# Antibody swaps against a Massilia DUF190 domain-containing protein

Target sequence: MAIDLFCYSSNSKEELGLVIKGLSAQVEEFYSNKFIVSLAREASQIHHEIAMEHGLNARSLFLIRVNEKNAVEELPELVSMVKNIVGGNKVIVLLENEKLL

Starting antibody Fv: VH: DVQLQESGPSLVKPSQTLSLTCSVTGDSILAHGISWIRKFPGNRLEYMGYVTFSGRTGYNPSLKSRISITRDTSKNQYYLDLNSVTTEDTATYYCANLLLDYWGQGTLVTVSA VL: DIVLTQSPATLSVTPGNSVSLSCRASQSVSYILHWYQQKSHESPRLLIKYTLLLESGIPSRFSGSGSGTDFTLSINSVETEDFGMYFCQQAKRFPFTFGGGTKLEIK

Structure prediction before any mutation:
């Protein structure tokens, strides 16, 4: 089972990379291996367009893979954590690259 | 906005169990995990442990098996139990979210014979 | 446990001057270090997260720097509302730990 959260950010790839280290440590502590946090990537033109449909000028992104079926109930808490760590005005989270969370 | 409020007794006798409640308000549908932190006289802060919304816990080893953190999501309430207290457990107790960016007001608990 | 040592314990300053507060970790915490302010009769308030990131609503006169084991909170042009306790906190390794605090007081 693979559910991916696309986390688009207005931070640069380098800035997001620093934040992701903190996020990864917290996700590992609170959720063990229920979620897998990717490295930061530069936003391509397509990524930029998708994020802009939701009002964000994305410079970078990362993915969180939901690694266990029972982890879906944790998604609201995880999304709140992502927004707190990255900045609520600097990130949007799309379920399967479609649904704004 | 999310608001956190600690409640419970202000005085507990040695050897008893200290029981506190953290009530969460301000967002009726958000899932929240909670951390417990205490501040001793002399301004020393200690992270005690957490419970996630799904019920996963982590406890500071310094509290060994004395600590239990539980929750009742239907009431948006989270509970701290600290067993076998001594005067050294006198502190102001805070609840906060998992990332410690929202804190309750704190409640002073004195352990005295 | 990772021990965070803050210095100085007390810092007296005249409003308008700038100050720096030190936090030193017993082992590397990378950049996973946060700063809190606590005024009398209030709860701790997050100022800086992940060494560098200013929390929403915090004045820009606050800034953070450092990495690994040595961290600094800087306050440019201290204002009267800035007096109180300042704590650093690491979240790299459980259990999370706090420094002993620095009291910022009026000179």
């Amino acid at each position: 089972m693979a559910i991916d959260l696309f986390c688009y950010s207005s931070n640069s790839k380098e800035e997001l990379g620093l934040v992701i280290k903190g996020l990864s440590a917290q996700v590992e502590e609170f959720y063990s291996n229920k979620f897998i946090v990717s490295l930061a990537r530069e936003a391509s033109q397509i990524h930029h367009e998708i994020a802009m449909e939701h009002g964000l000028n994305a410079r970078s992104l990362f993915l969180i893979r939901v690694n266990e079926k029972n982890a879906v109930e944790e998604l609201p808490e995880l999304v709140s954590m992502v927004k707190n760590i990255v900045g609520g005005n600097k990130v949007i989270v799309l379920l399967e690259n479609e649904k704004l969370l | 906005d999310v608001q956190l409020q600690e409640s419970g007794p202000s005085l507990v006798k040695p050897s008893q169990t200290l029981s506190l409640t953290c009530s969460v308000t301000g967002d009726s549908i958000l899932a929240h995990g909670i951390s417990w932190i205490r501040k001793f006289p002399g301004n020393r802060l200690e992270y005690m442990g957490y419970v996630t919304f799904s019920g996963r816990t982590g406890y500071n080893p310094s509290l060994k098996s004395r600590i239990s953190i539980t929750r009742d999501t239907s009431k948006n309430q989270y509970y701290l139990d600290l067993n076998s207290v001594t005067t050294e457990d006198t502190a102001t107790y805070y609840c906060a979210n998992l990332l410690l960016d929202y804190w309750g007001q704190g409640t002073l608990v004195t352990v005295s014979a | 446990d990772i021990v965070l040592t803050q210095s100085p314990a007390t810092l007296s300053v005249t409003p308008g001057n700038s100050v720096s507060l030190s936090c030193r970790a017993s082992q590397s915490v990378s950049y996973i270090l946060h700063w809190y302010q606590q005024k009398s009769h209030e709860s701790p308030r997050l100022l800086i997260k992940y060494t560098l990131l200013l929390e929403s609503g915090i004045p820009s006169r606050f800034s953070g720097s450092g990495s690994g084991t040595d961290f600094t909170l800087s306050i440019n042009s201290v204002e009267t509302e800035d007096f109180g306790m300042y704590f650093c906190q690491q979240a790299k390794r459980f259990p999370f730990t706090f420094g002993g605090g620095t009291k910022l007081e009026i000179k």

The site is mostly helical, taking in target residues from Glu15 to Lys34 and from Glu73 to Ile85. Antibody residues carry H: (heavy) or L: (light) and are numbered sequentially along each chain; target residues have no prefix. All structures and binding effects are computed, not measured. Each variant is compared with the baseline, the best design so far.

## Leucine in place of L:Ile32, lysine in place of L:Tyr50

Both original residues lie against Gly22, and L:Tyr50 also meets Ile85. Is this variant predicted to hold the target as well as before?

Result: No, far less well. No reliable pose emerges. Losing the aromatic ring may matter, but neither swap is tested alone.

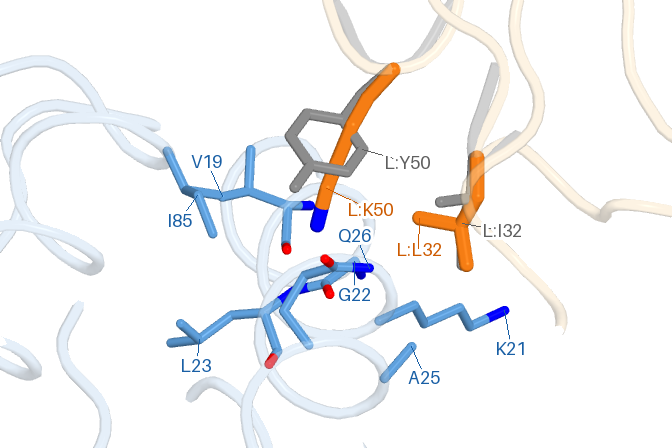
L:Leu32 and L:Lys50 overlaid on the baseline pose near Gly22 and Ile85, with old side chains gray, new ones orange and target residues blue. Dashes in these pictures mark polar contacts in a single prediction; some don't hold up in repeat predictions, and the text doesn't count them.

## Lysine in place of H:Gly33, tryptophan in place of L:Tyr31

The H:Gly33 backbone hydrogen-bonds to Glu77, while L:Tyr31 touches Leu18. How do these swaps affect the modelled bound state?

Result: It is greatly destabilised, leaving the pose uncertain. Either larger side chain could crowd the interface.

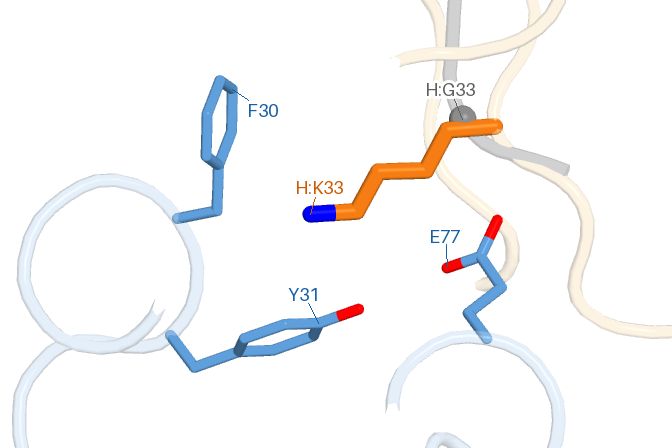
Lysine in place of H:Gly33, with Phe30, Tyr31 and Glu77.

## Aspartate in place of H:His32

H:His32 only grazes Glu77. Does this variant gain or lose predicted affinity?

Result: It loses a great deal. No dependable pose is found, but repulsion between aspartate and Glu77 is a plausible cause.

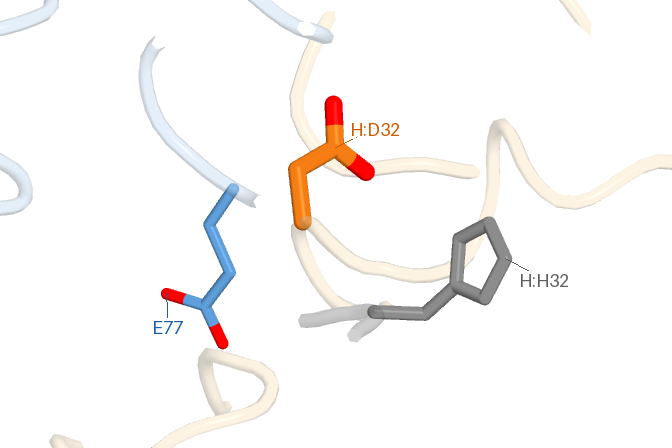
Aspartate in place of H:His32, with Glu77.

## Asparagine in place of H:Leu98, phenylalanine in place of H:Leu99

H:Leu98 rests on Phe30 and Glu77, and H:Leu99 on Gln26, Met81 and Ile85. What happens to predicted binding?

Result: It falls sharply, with no convincing pose. Added polarity or bulk may disrupt this partly hydrophobic patch.

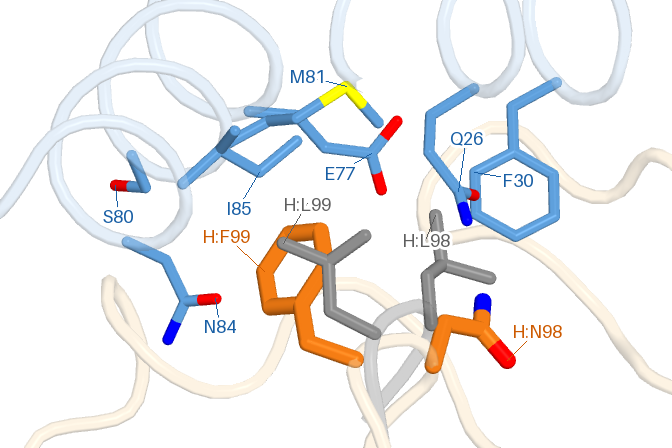
The swaps to H:Asn98 and H:Phe99, with Phe30, Met81 and Ile85.

## Aspartate in place of H:His32, proline in place of H:Leu99

H:His32 brushes Glu77; H:Leu99 contacts Gln26, Met81 and Ile85. Does this pair raise computed affinity?

Result: No, it greatly reduces it, and the pose is unresolved. The aspartate is damaging alone, so proline's share is unknown.

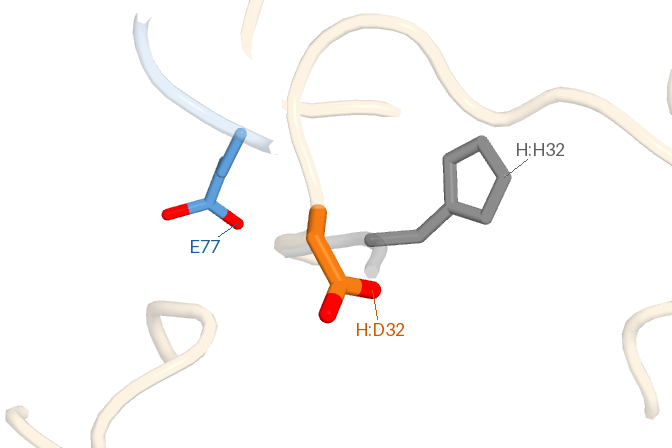
Aspartate in place of H:His32, overlaid on the baseline pose near Glu77.

## Aspartate in place of both H:Leu99 and L:Tyr31

H:Leu99 meets Gln26, Met81 and Ile85, and L:Tyr31 meets Leu18. Is the variant expected to hold on as well as before?

Result: No, much less well. It has no trustworthy pose, perhaps because carboxylates are costly to bury against hydrophobic residues.

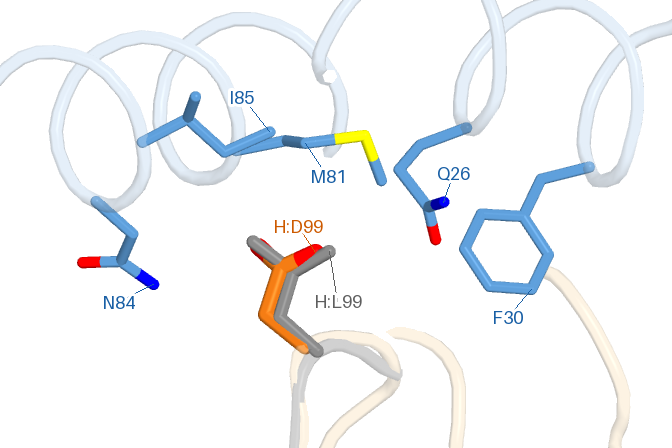
Aspartate in place of H:Leu99, overlaid on the baseline pose near Met81 and Ile85.

## Asparagine in place of H:Arg56, tryptophan in place of L:Ile32

H:Arg56 hydrogen-bonds to Ser32 and the Phe30 backbone; L:Ile32 sits on Gly22. How does the modelled bound state respond?

Result: Its stability is about the same, and the starting design remains the baseline. Asparagine keeps only the Phe30 bond. Tryptophan extends to Gln26 and Ile85 as H:Leu99 loses them, so gains and losses may cancel.

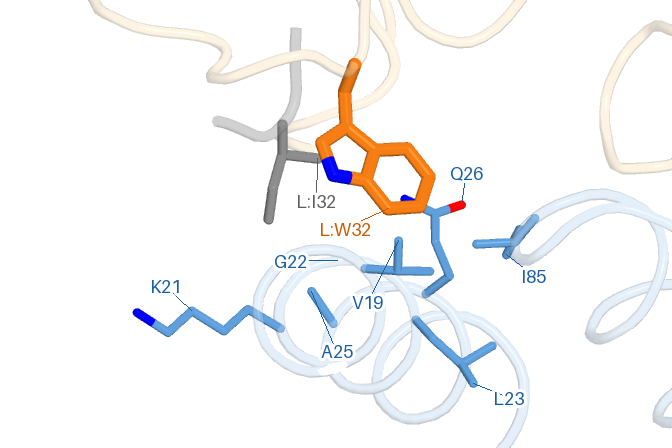
Tryptophan in place of L:Ile32, with Gly22, Gln26 and Ile85.

## Leucine in place of H:Ala31, threonine in place of H:Asp101

H:Ala31 touches Pro76, and H:Asp101 hydrogen-bonds to Asn84. Is predicted affinity gained or lost?

Result: It is gained, and both swaps enter the baseline. Leucine still meets Pro76, while threonine keeps the Asn84 bond and also nestles against that residue. Extra nonpolar surface at either position could explain the gain.

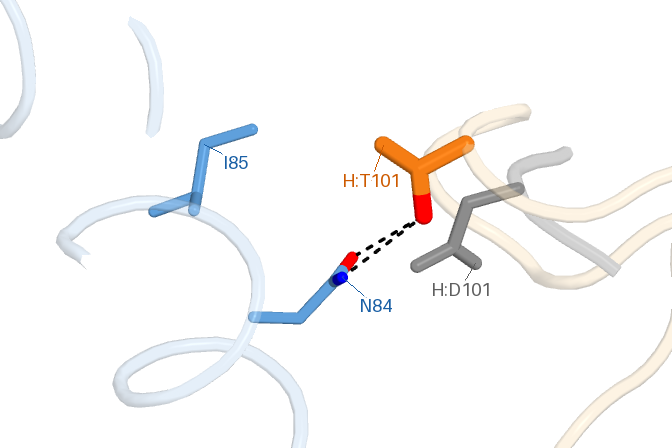
Threonine in place of H:Asp101, with Asn84 and Ile85.

## Tyrosine in place of H:Leu99, aspartate in place of H:Thr101

H:Leu99 lies against Gln26, Met81 and Ile85; H:Thr101 touches and hydrogen-bonds to Asn84. Where does computed binding go?

Result: Steeply down. Tyrosine meets Met81 and Asn84 but misses Gln26 and Ile85, and aspartate retains only the hydrogen bond. Bonds to Glu77, Ser32 and the Glu29 backbone disappear elsewhere, suggesting a shifted interface.

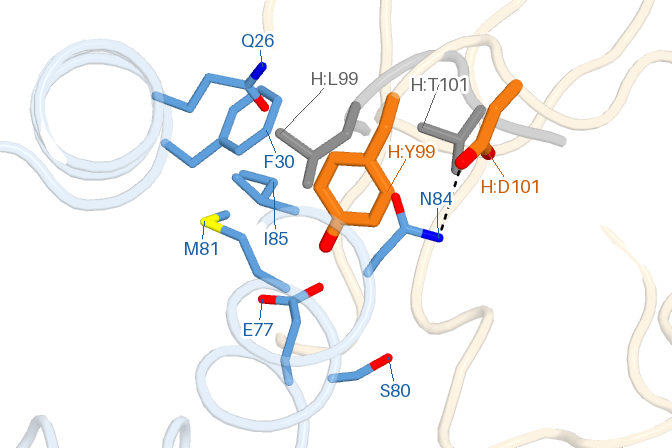
The swaps to H:Tyr99 and H:Asp101, with Met81, Asn84 and Ile85.

## Leucine in place of H:Phe53, glutamate in place of H:Asn97

H:Phe53 rests on Glu77 and bonds to it through its own backbone; H:Asn97 hydrogen-bonds to Asn84. Do these swaps improve predicted affinity?

Result: No, they reduce it. Leucine still touches Glu77, but without the bond, and glutamate finds no steady partner. H:Gly33 also loses its Glu77 bond, so weakened polar anchoring is a likely cause.

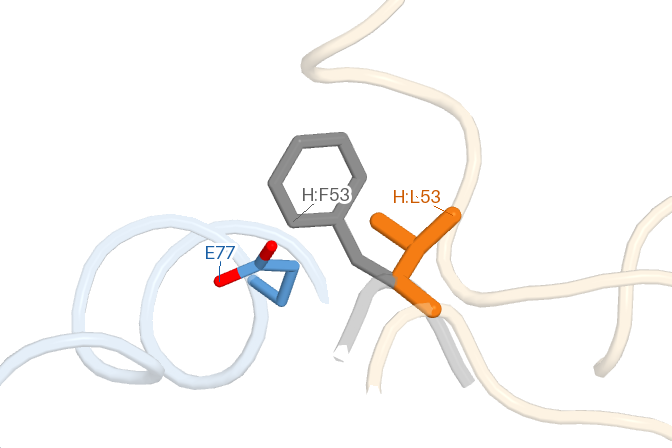
Leucine in place of H:Phe53, with Glu77.

## Tyrosine in place of H:Arg56

H:Arg56 bonds to Ser32 and the Phe30 backbone, touches target Tyr31 and lies near the similarly charged Lys34. Does the modelled variant hold on as well as before?

Result: No, less well. Tyrosine merely skims Phe30. The earlier asparagine variant kept the backbone bond and held level, hinting that this bond matters, though that variant carried a second swap.

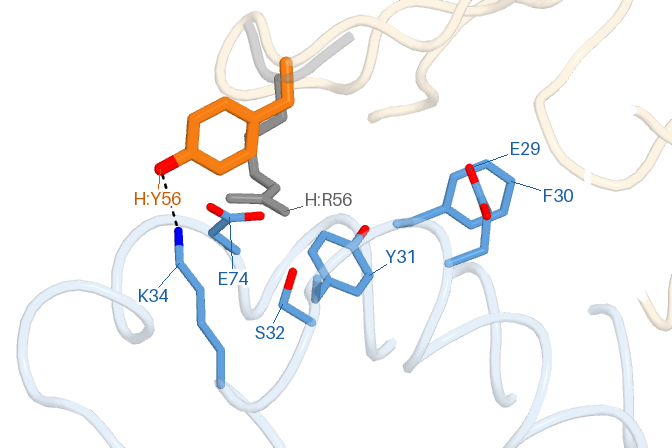
Tyrosine in place of H:Arg56, with Phe30, Ser32 and Lys34.

## Tyrosine in place of L:Phe96

L:Phe96 sits against Phe30. What is the impact on the computed bound state?

Result: It is stabilised, and the swap joins the baseline. Tyrosine still meets Phe30, while L:Tyr50 loses a bond to Gln26. These contacts do not explain the gain.

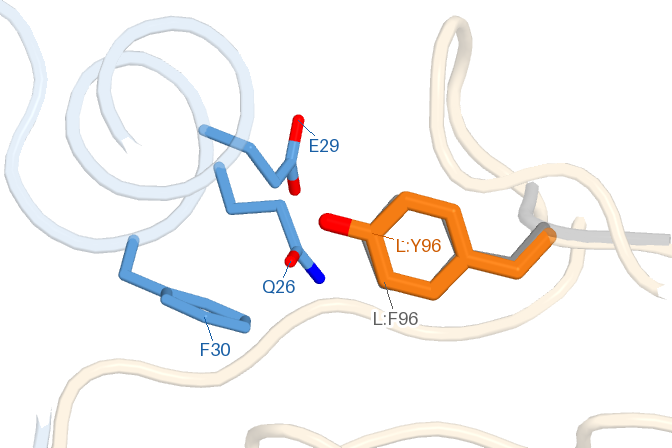
Tyrosine in place of L:Phe96, with Gln26, Glu29 and Phe30.

## Aspartate in place of H:His32, on the current baseline

H:His32 still has only slight contact with Glu77. Does the variant gain or lose predicted affinity here?

Result: It loses heavily. Aspartate touches Met81 and bonds to Asn84, but the bond from H:Gly33 to Glu77 breaks. Repulsion from Glu77 may displace the loop.

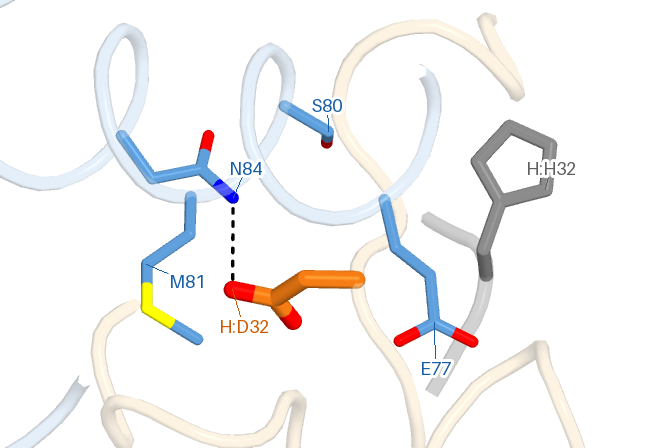
Aspartate in place of H:His32, with Glu77, Met81 and Asn84, and the old binder overlaid on the new pose.

## Lysine in place of L:Tyr31, serine in place of L:Ala91

L:Tyr31 contacts Leu18, and L:Ala91 contacts Gln26. What happens to expected binding?

Result: It goes up, and both swaps are carried forward. Both contacts persist, and L:Tyr96 gains a hydrogen bond to Gln26. That bond may help, though neither swap can be credited alone.

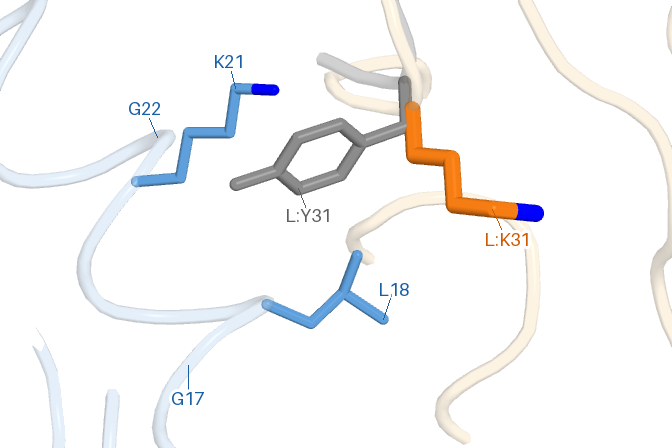
Lysine in place of L:Tyr31, with Leu18 and Lys21.

## Glycine in place of L:Ser30

L:Ser30 hydrogen-bonds to Lys21. Does this swap raise computed affinity?

Result: No, it is essentially unchanged, so the baseline keeps serine. Glycine makes no lasting contact, suggesting that the Lys21 bond contributes little.

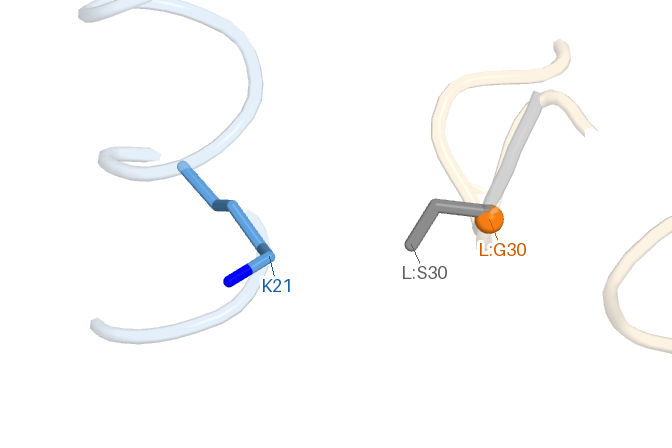
Glycine in place of L:Ser30, with Lys21.

## What this target wants

The best design carries H:Leu31, H:Thr101, L:Lys31, L:Ser91 and L:Tyr96, and is predicted to bind far better than the start.

Its sequence: VH: DVQLQESGPSLVKPSQTLSLTCSVTGDSILLHGISWIRKFPGNRLEYMGYVTFSGRTGYNPSLKSRISITRDTSKNQYYLDLNSVTTEDTATYYCANLLLTYWGQGTLVTVSA VL: DIVLTQSPATLSVTPGNSVSLSCRASQSVSKILHWYQQKSHESPRLLIKYTLLLESGIPSRFSGSGSGTDFTLSINSVETEDFGMYFCQQSKRFPYTFGGGTKLEIK

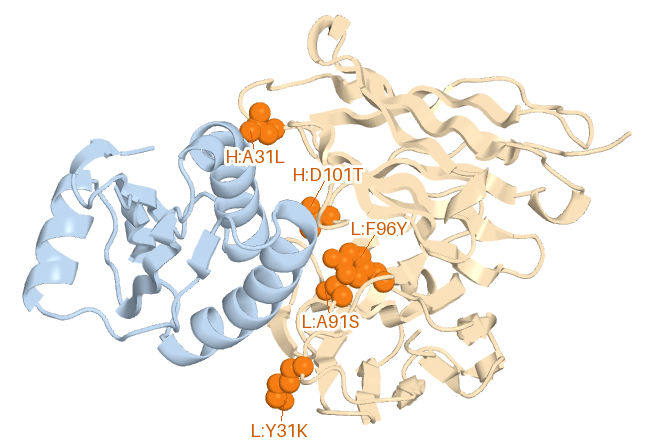
The final complex, with the target pale blue, the binder pale orange and changed side chains as orange spheres.

The predictions favor a hydrophobic centre, with H:Leu98 on Phe30, H:Leu99 on Met81 and Ile85, and aromatic L:Tyr50 across Gly22 and Ile85. Every variant altering these fares far worse, although each includes a second swap.

Around that centre they favor hydrogen bonds: the H:Gly33 and H:Phe53 backbones to Glu77, H:Arg56 to the Phe30 backbone, and neutral H:Asn97 and H:Thr101 to Asn84. L:Tyr96, beside Gln26, helps on its own, whereas H:Leu31 with H:Thr101, and L:Lys31 with L:Ser91, are supported only as pairs.

The predictions argue against aspartate in place of H:His32, near acidic Glu77, and tyrosine in place of H:Arg56. Less directly, they discourage a long side chain at H:Gly33 and charged or aromatic replacements for H:Leu99.